The target was ribosomal RNA large subunit methyltransferase H from Bacteroidota: MKIILLLVGKTEFPWVRSGIELYEERLKHYVSYQRIEIQELKATSSLTRQQIKEREGDAIMKYLKPNDELILMDERGEEFTSERFASQIEKKSIHGTKNVVFAIGGAYGFSDDIYKRANEKISLSKMTFSHQMVRVIFLEQLYRAYTIIKGEPYHHK

The starting binder was a 121-residue nanobody: QVQLVESGGGLVQAGDSLRLSCAASGLTGTIIFMGWFRQAPGREREFVASIYLEEGKTYGTDSVKGRFAISRDNAKNTMYLQMNSLKPEDTAVYYCAALAWSASSGYGLYWGQGTQVTVSS

In silico complex, binder last:
Amino acid sequence: MKIILLLVGKTEFPWVRSGIELYEERLKHYVSYQRIEIQELKATSSLTRQQIKEREGDAIMKYLKPNDELILMDERGEEFTSERFASQIEKKSIHGTKNVVFAIGGAYGFSDDIYKRANEKISLSKMTFSHQMVRVIFLEQLYRAYTIIKGEPYHHK
Amino acid sequence: QVQLVESGGGLVQAGDSLRLSCAASGLTGTIIFMGWFRQAPGREREFVASIYLEEGKTYGTDSVKGRFAISRDNAKNTMYLQMNSLKPEDTAVYYCAALAWSASSGYGLYWGQGTQVTVSS
């Protein structure tokens, strides 16, 4: 199984990049993993928020194969424990899912077409975080999930 | 609940050293990241230095590399910023921040109230 983290916008802050690289280095021991950063569109006098979401959605769609499982990081998504997240990842691997794509949207969220394409929506927290900080939070949670799956001593820290 | 309290700020002369402390209390989970940020009058808050708990990996912004060192005392849940060779440009309010996780509340990003550092020429 391959996990793809698909991000709208580049990682801008050095301390965010440092955290991403830390957990990506740990993840490569457990799973085939790739990060894709899509160029974000900037709001201008000629682009509405809706138009930005639609164009970003089109760009996301280009990275998706028909059978890819698309999971959106969305504050309206279902919250679950680290144990449940680990169980869901292990279940997908056992059932032979080839590609699982986790998407973190841009500042304005996802287009309607992306919501229609999505297989699942999950939330890491009810608290609002910047889209930059959510990247580190997701990767820490994914690493934590693999330590739970493998029975390794991390989760109880 | 979770509180971050900075201390160690003050008025010093250029070339002096200061050691800032950030004491975390009320934390019921795992600290993932701790960092120092600063804000000079009329400027946006900027990153200074950080430490990630699991590896003790540190990072400092270019303007402070070689002069500032971040460290942590895990037993006291306290982070330090050793500031050497201080310059007038280092004058700012210094804030500590922490990203933490707990099973009961999930992730949280916490900020202290700040401590003033003033470097006179």

Numbering is sequential along each chain and follows no antibody scheme. All structures and effects on binding were computed, not measured.

The site was largely helical. In the starting model, binder F33, F37 and F47 gathered around target W15, while Y52 in CDR2 lay against target S18, G19, L22 and V136. From CDR3, W101 rested on target R144, and Y107 met target F129 and I137 while hydrogen-bonding to E140 and Q141. Each round modified the best design so far, called the reference.

## Round 1

Once E54I and L109Y were made, the predicted interaction was undermined, and both were dropped. The nanobody adopted a different pose: position 54 in CDR2 left target Y154 for E83 and R84, and Y109 in CDR3 hydrogen-bonded to target E90, where leucine had grazed F129. Neither replacement could be blamed alone.

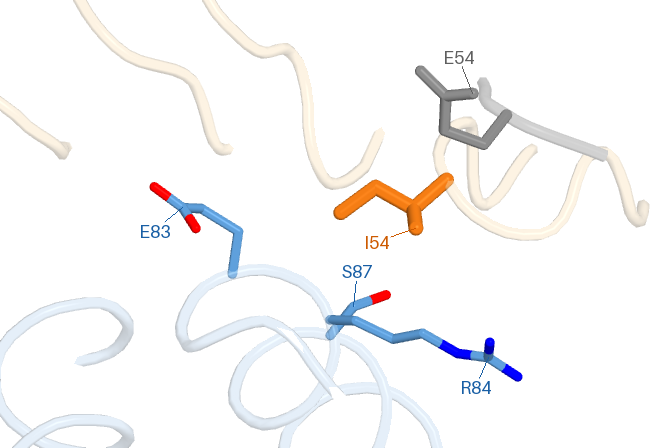
E54I near target E83, R84 and S87, with the old binder laid onto the new pose (old side chain gray, new orange, target residues blue). Only one of the repeated predictions is pictured each time, with dashes for its possible hydrogen bonds; the text goes by what most predictions agree on, which may be fewer bonds.

## Round 2

In summary, Y52W with Y107D was a large predicted setback. Both tyrosines had combined ring packing with hydrogen bonds, and without them the nanobody could not be placed reliably, leaving no new contacts to interpret.

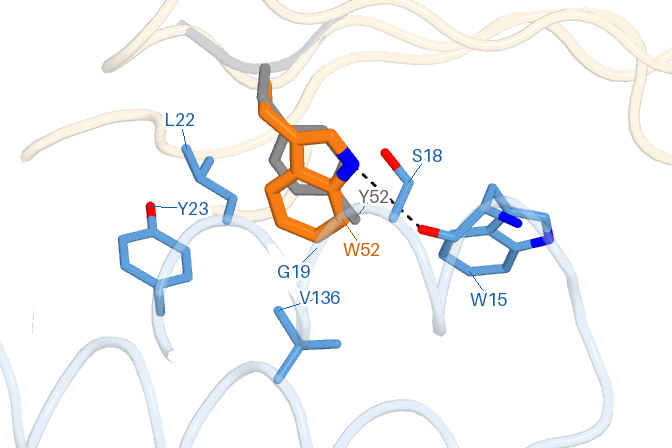
Y52W with target W15, S18, G19, L22, Y23 and V136.

## Round 3

With I32R, the predicted binding outlook was strongly negative. This CDR1 isoleucine had rested against target Y23 and E140, and the variant had no dependable pose. Despite the nearby glutamate, a long, charged side chain apparently fitted poorly here.

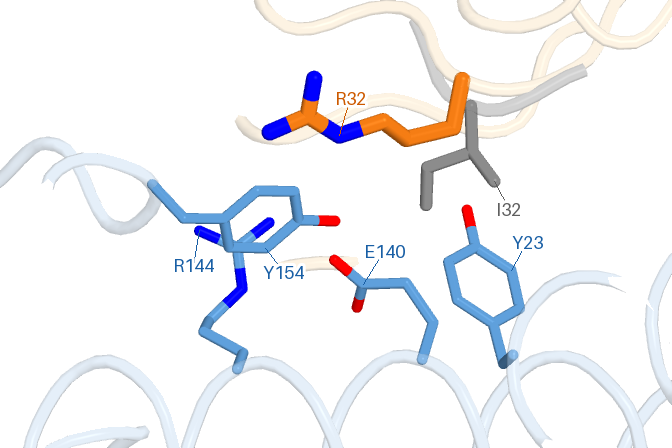
I32R with target Y23, E140, R144 and Y154.

## Round 4

For the E55F variant, the predicted affinity improved, and it became the reference. The CDR2 glutamate had touched target L22 and formed a salt bridge with R26. Phenylalanine kept both neighbours and added target Y23 and Y143, suggesting that covering this largely hydrophobic patch was worth more than the charge pair.

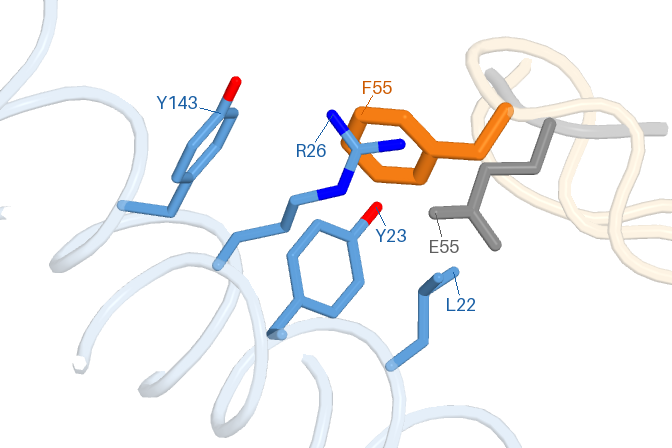
E55F with target L22, Y23, R26 and Y143.

## Round 5

Under Y107R, the computed affinity moved sharply downward. Arginine kept a hydrogen bond to target Q141 and reached F80, L124 and S125, but gave up F129, I137 and the bond to E140. Binder W101 also lost target R144. The new contacts apparently could not replace an aromatic ring bearing a hydroxyl.

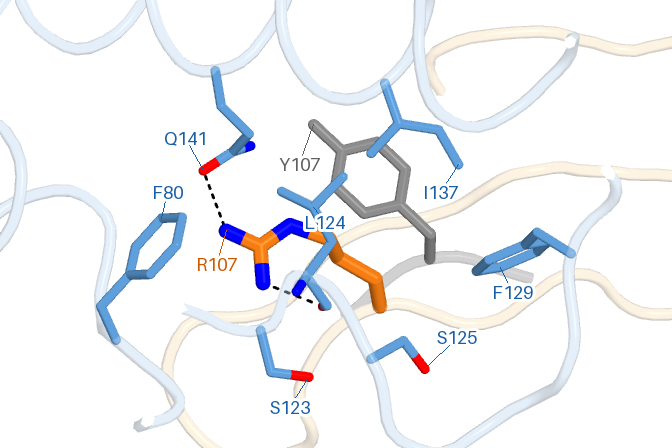
Y107R with target F80, L124, S125, F129, I137 and Q141.

## Round 6

Once W101L and A103Y were made in CDR3, the modelled interaction stayed about level with the reference, and neither was kept. Leucine retained target R144 but lost H155, while Y103 leaned on target K157, which alanine had only brushed. Tryptophan therefore seemed dispensable, unless the two effects cancelled.

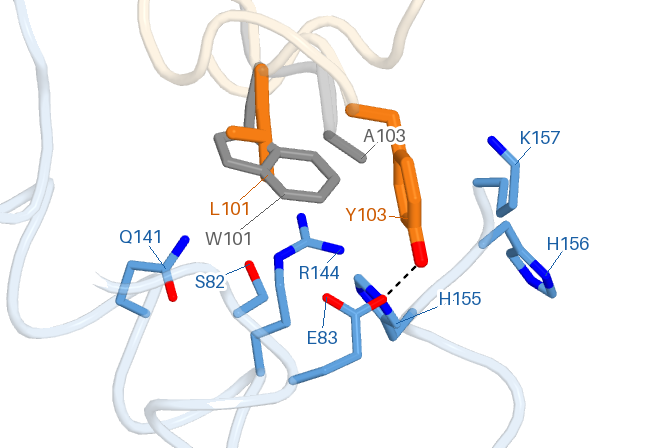
W101L and A103Y with target R144, H155, H156 and K157.

## Round 7

Taken together, T30D and A100V were a predicted improvement, and both entered the reference. In CDR1, threonine had scarcely reached target H156, whereas aspartate formed a salt bridge with R144. Position 100 in CDR3 made no lasting target contact before or after. The charge pair offered the visible explanation, although valine might have helped shape its loop.

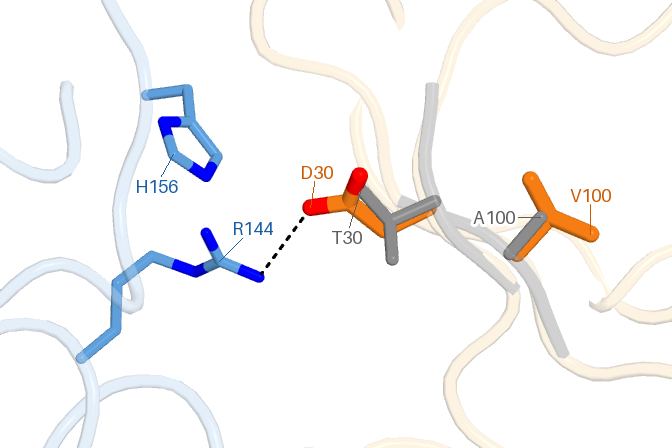
T30D and A100V with target R144 and H156.

## Round 8

With I32F and W101F, the predicted binding outlook was roughly neutral, and the reference stood. F32 stayed against target E140, and F101 kept target R144 but lost H155. Small shifts elsewhere may have balanced, as when binder L109 replaced L99 against target M133.

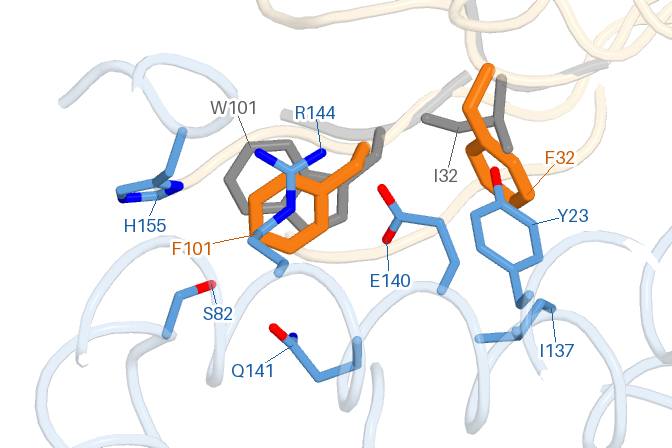
W101F and I32F with target Y23, E140, R144 and H155.

## Round 9

For the variant carrying D30W and F55Y, the predicted affinity declined steeply. W30 lay against target H156, giving up the R144 salt bridge. Y55 kept target L22 and R26 and hydrogen-bonded to Y143, but no longer packed against Y23 or Y143. The missing charge, the hydroxyl in a hydrophobic patch, or both could have been responsible.

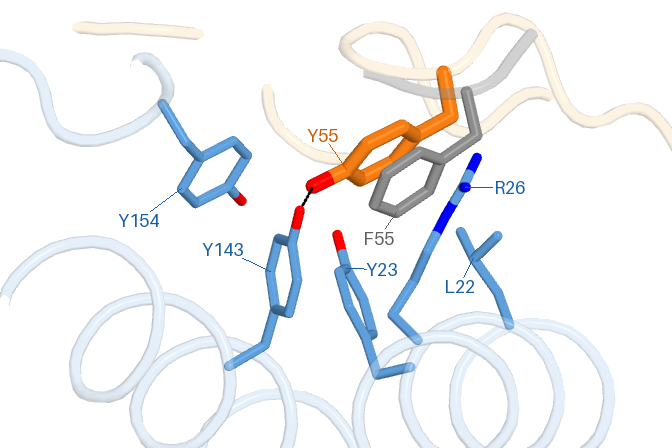
F55Y with target L22, Y23, R26 and Y143.

## Round 10

Under W101N and Y107Q, the modelled affinity fell a long way. N101 exchanged packing against target R144 and H155 for a hydrogen bond to Q141. Q107 still touched target F129 and I137 but lost the tyrosine's bonds, including those to E140 and Q141. Amides seemed poor substitutes for this pair of CDR3 rings.

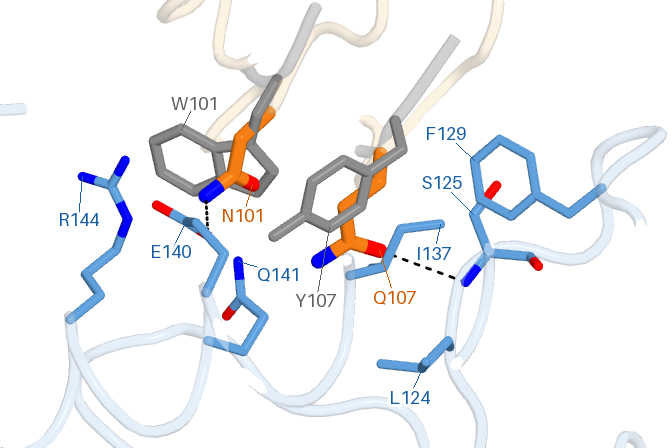
Y107Q and W101N with target F129, I137, E140, Q141 and R144.

## Round 11

Once F55I and L109F were made, the predicted interaction was badly undermined. I55 held only target L22, losing Y23, R26 and Y143, while F109 gained target W15 and M133. Binder F47, Y52 and Y107 also lost contacts. The shorter, branched isoleucine probably could not span the patch, though it was not tested alone.

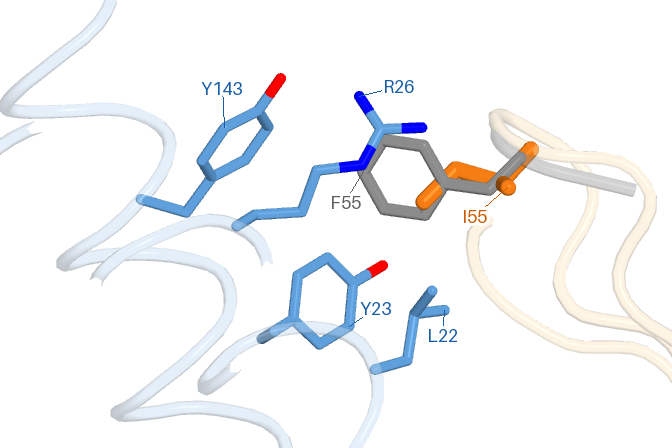
F55I with target L22, Y23, R26 and Y143.

## Round 12

In summary, E54L with W101F was a predicted improvement and became the reference. L54 left target Y154 and took over L22, Y23 and Y143 from binder F55, which retained target R26. F101 kept target R144 and traded H155 for Q141. Leucine plausibly suited the hydrophobic patch, and W101F had been part of a neutral pair in round 8, but neither replacement was isolated.

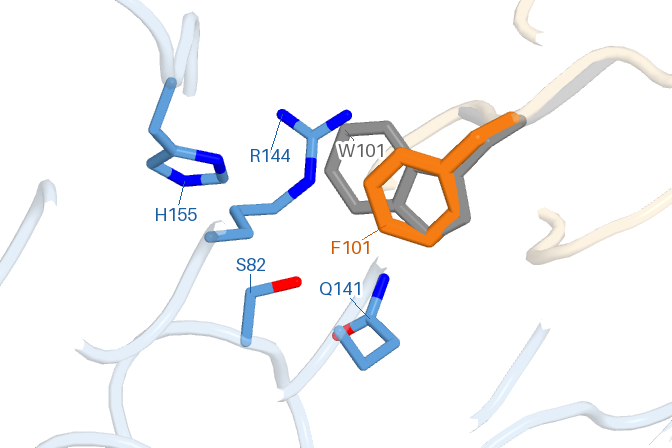
W101F with target S82, Q141, R144 and H155.

## Round 13

With L109F alone, the predicted binding outlook was about neutral, so leucine stayed. The ring settled against target M133, where leucine had only skimmed F129. The added contact brought no evident benefit or harm, pointing to F55I as the likelier problem in round 11, albeit on a different reference.

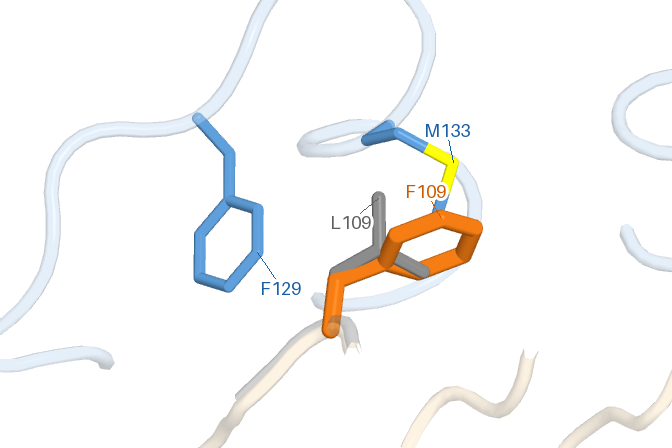
L109F with target F129 and M133.

## Round 14

For the G29V and Y52W variant, the computed affinity declined. Position 29 in CDR1 had no stable target contact in either form. W52 kept much of the tyrosine's packing and hydrogen-bonded to target S18, but lost the bond to the W15 backbone. That loss may have mattered, as may removing a flexible glycine.

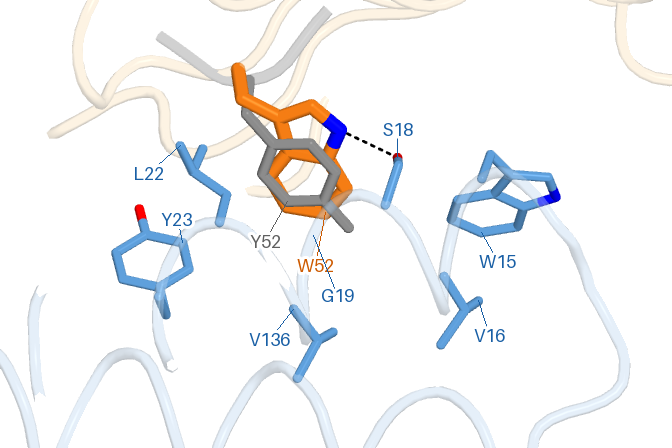
Y52W with target W15, S18, G19, L22, Y23 and V136.

## Round 15

Under K57S and L109F, the expected affinity hardly moved, and neither was kept. In CDR2, serine preserved the lysine's contact with target L22 but lost its salt bridge to E21, while F109 again met target M133. Since L109F alone had been neutral, that bridge probably contributed little.

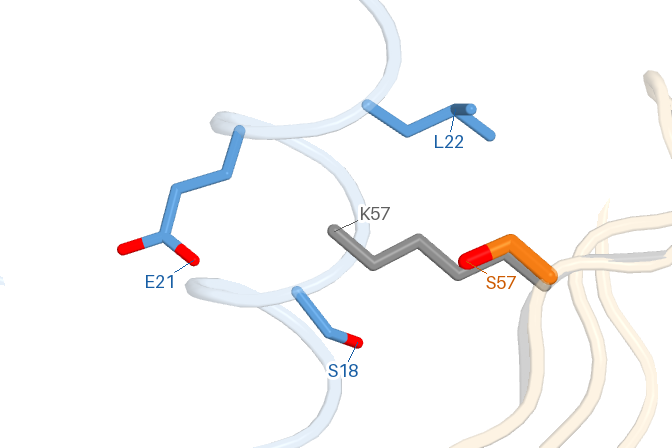
K57S with target S18, E21 and L22.

## Round 16

Once Y52K and F55L were made, the modelled interaction was greatly weakened. K52 kept only target L22, losing the backbone hydrogen bond and the remaining packing. L55 retained target R26 and gained L22, which binder L54 lost. Putting a flexible, charged chain in place of the well-packed tyrosine seemed the likelier cause.

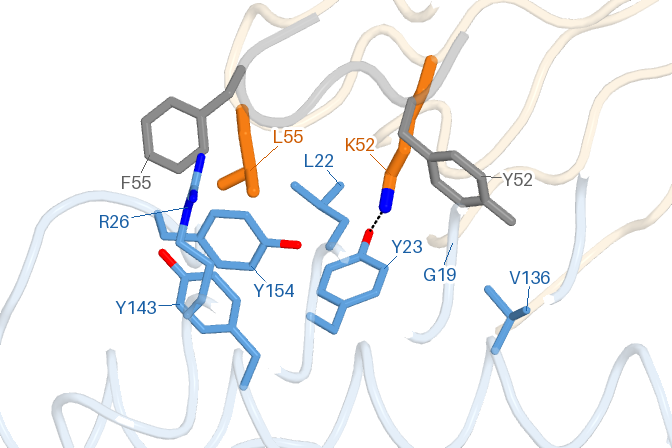
Y52K and F55L with target G19, L22, Y23, R26 and V136.

## Round 17

Together, Y52F and L54G amounted to a predicted setback. F52 kept most of the ring contacts but, lacking a hydroxyl, lost the bond to the target W15 backbone. G54 made no lasting contact, and binder F55 returned to target L22, Y23 and Y143. This apparently failed to compensate for the missing hydroxyl, the missing leucine, or both.

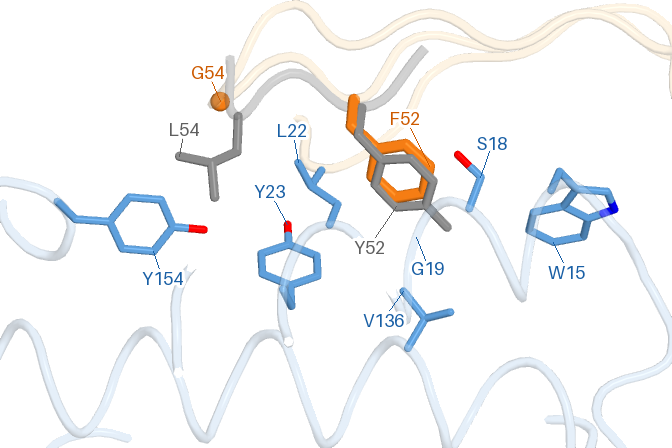
Y52F and L54G with target W15, S18, L22, Y23 and V136.

## The resulting design

The best design came from round 12, carried T30D, E54L, E55F, A100V and W101F, and was predicted to bind far better than the start, with a confidently modelled interface: QVQLVESGGGLVQAGDSLRLSCAASGLTGDIIFMGWFRQAPGREREFVASIYLLFGKTYGTDSVKGRFAISRDNAKNTMYLQMNSLKPEDTAVYYCAALVFSASSGYGLYWGQGTQVTVSS

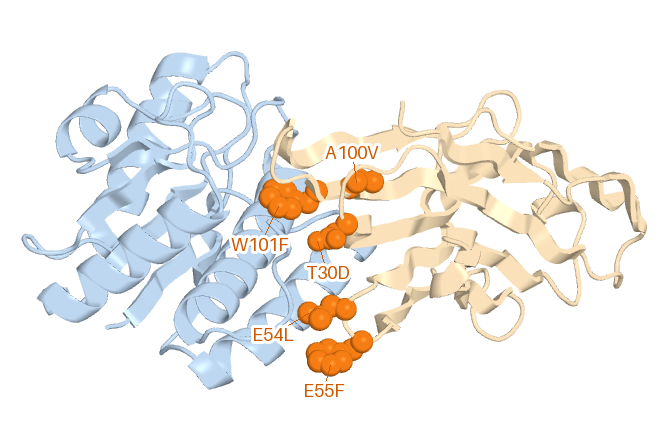
The final complex, with the target pale blue, the binder pale orange and side chains that differ from the start as orange spheres.

The predictions favored tyrosines at binder positions 52 and 107, each combining packing with hydrogen bonds: Y52 to the target W15 backbone, and Y107 to target E140 and Q141. Every variant replacing either fared worse, although only Y107R was tested alone. Binder F33, F37 and F47 surrounded target W15 but were never varied.

They also favored hydrophobic cover over target L22, Y23 and Y143, best supplied by binder L54 with F55 alongside on target R26. An aspartate at binder position 30, facing target R144, was favored in company with V100. Position 101 accepted tryptophan, phenylalanine or leucine, while the tested phenylalanine at 109 and serine at 57 made little difference.

The predictions argued against arginine at binder position 32, where isoleucine or phenylalanine served, and against charged or amide replacements for the two tyrosines. On the weaker evidence of paired replacements, they also discouraged giving up D30 or F55, or placing isoleucine or glycine at position 54.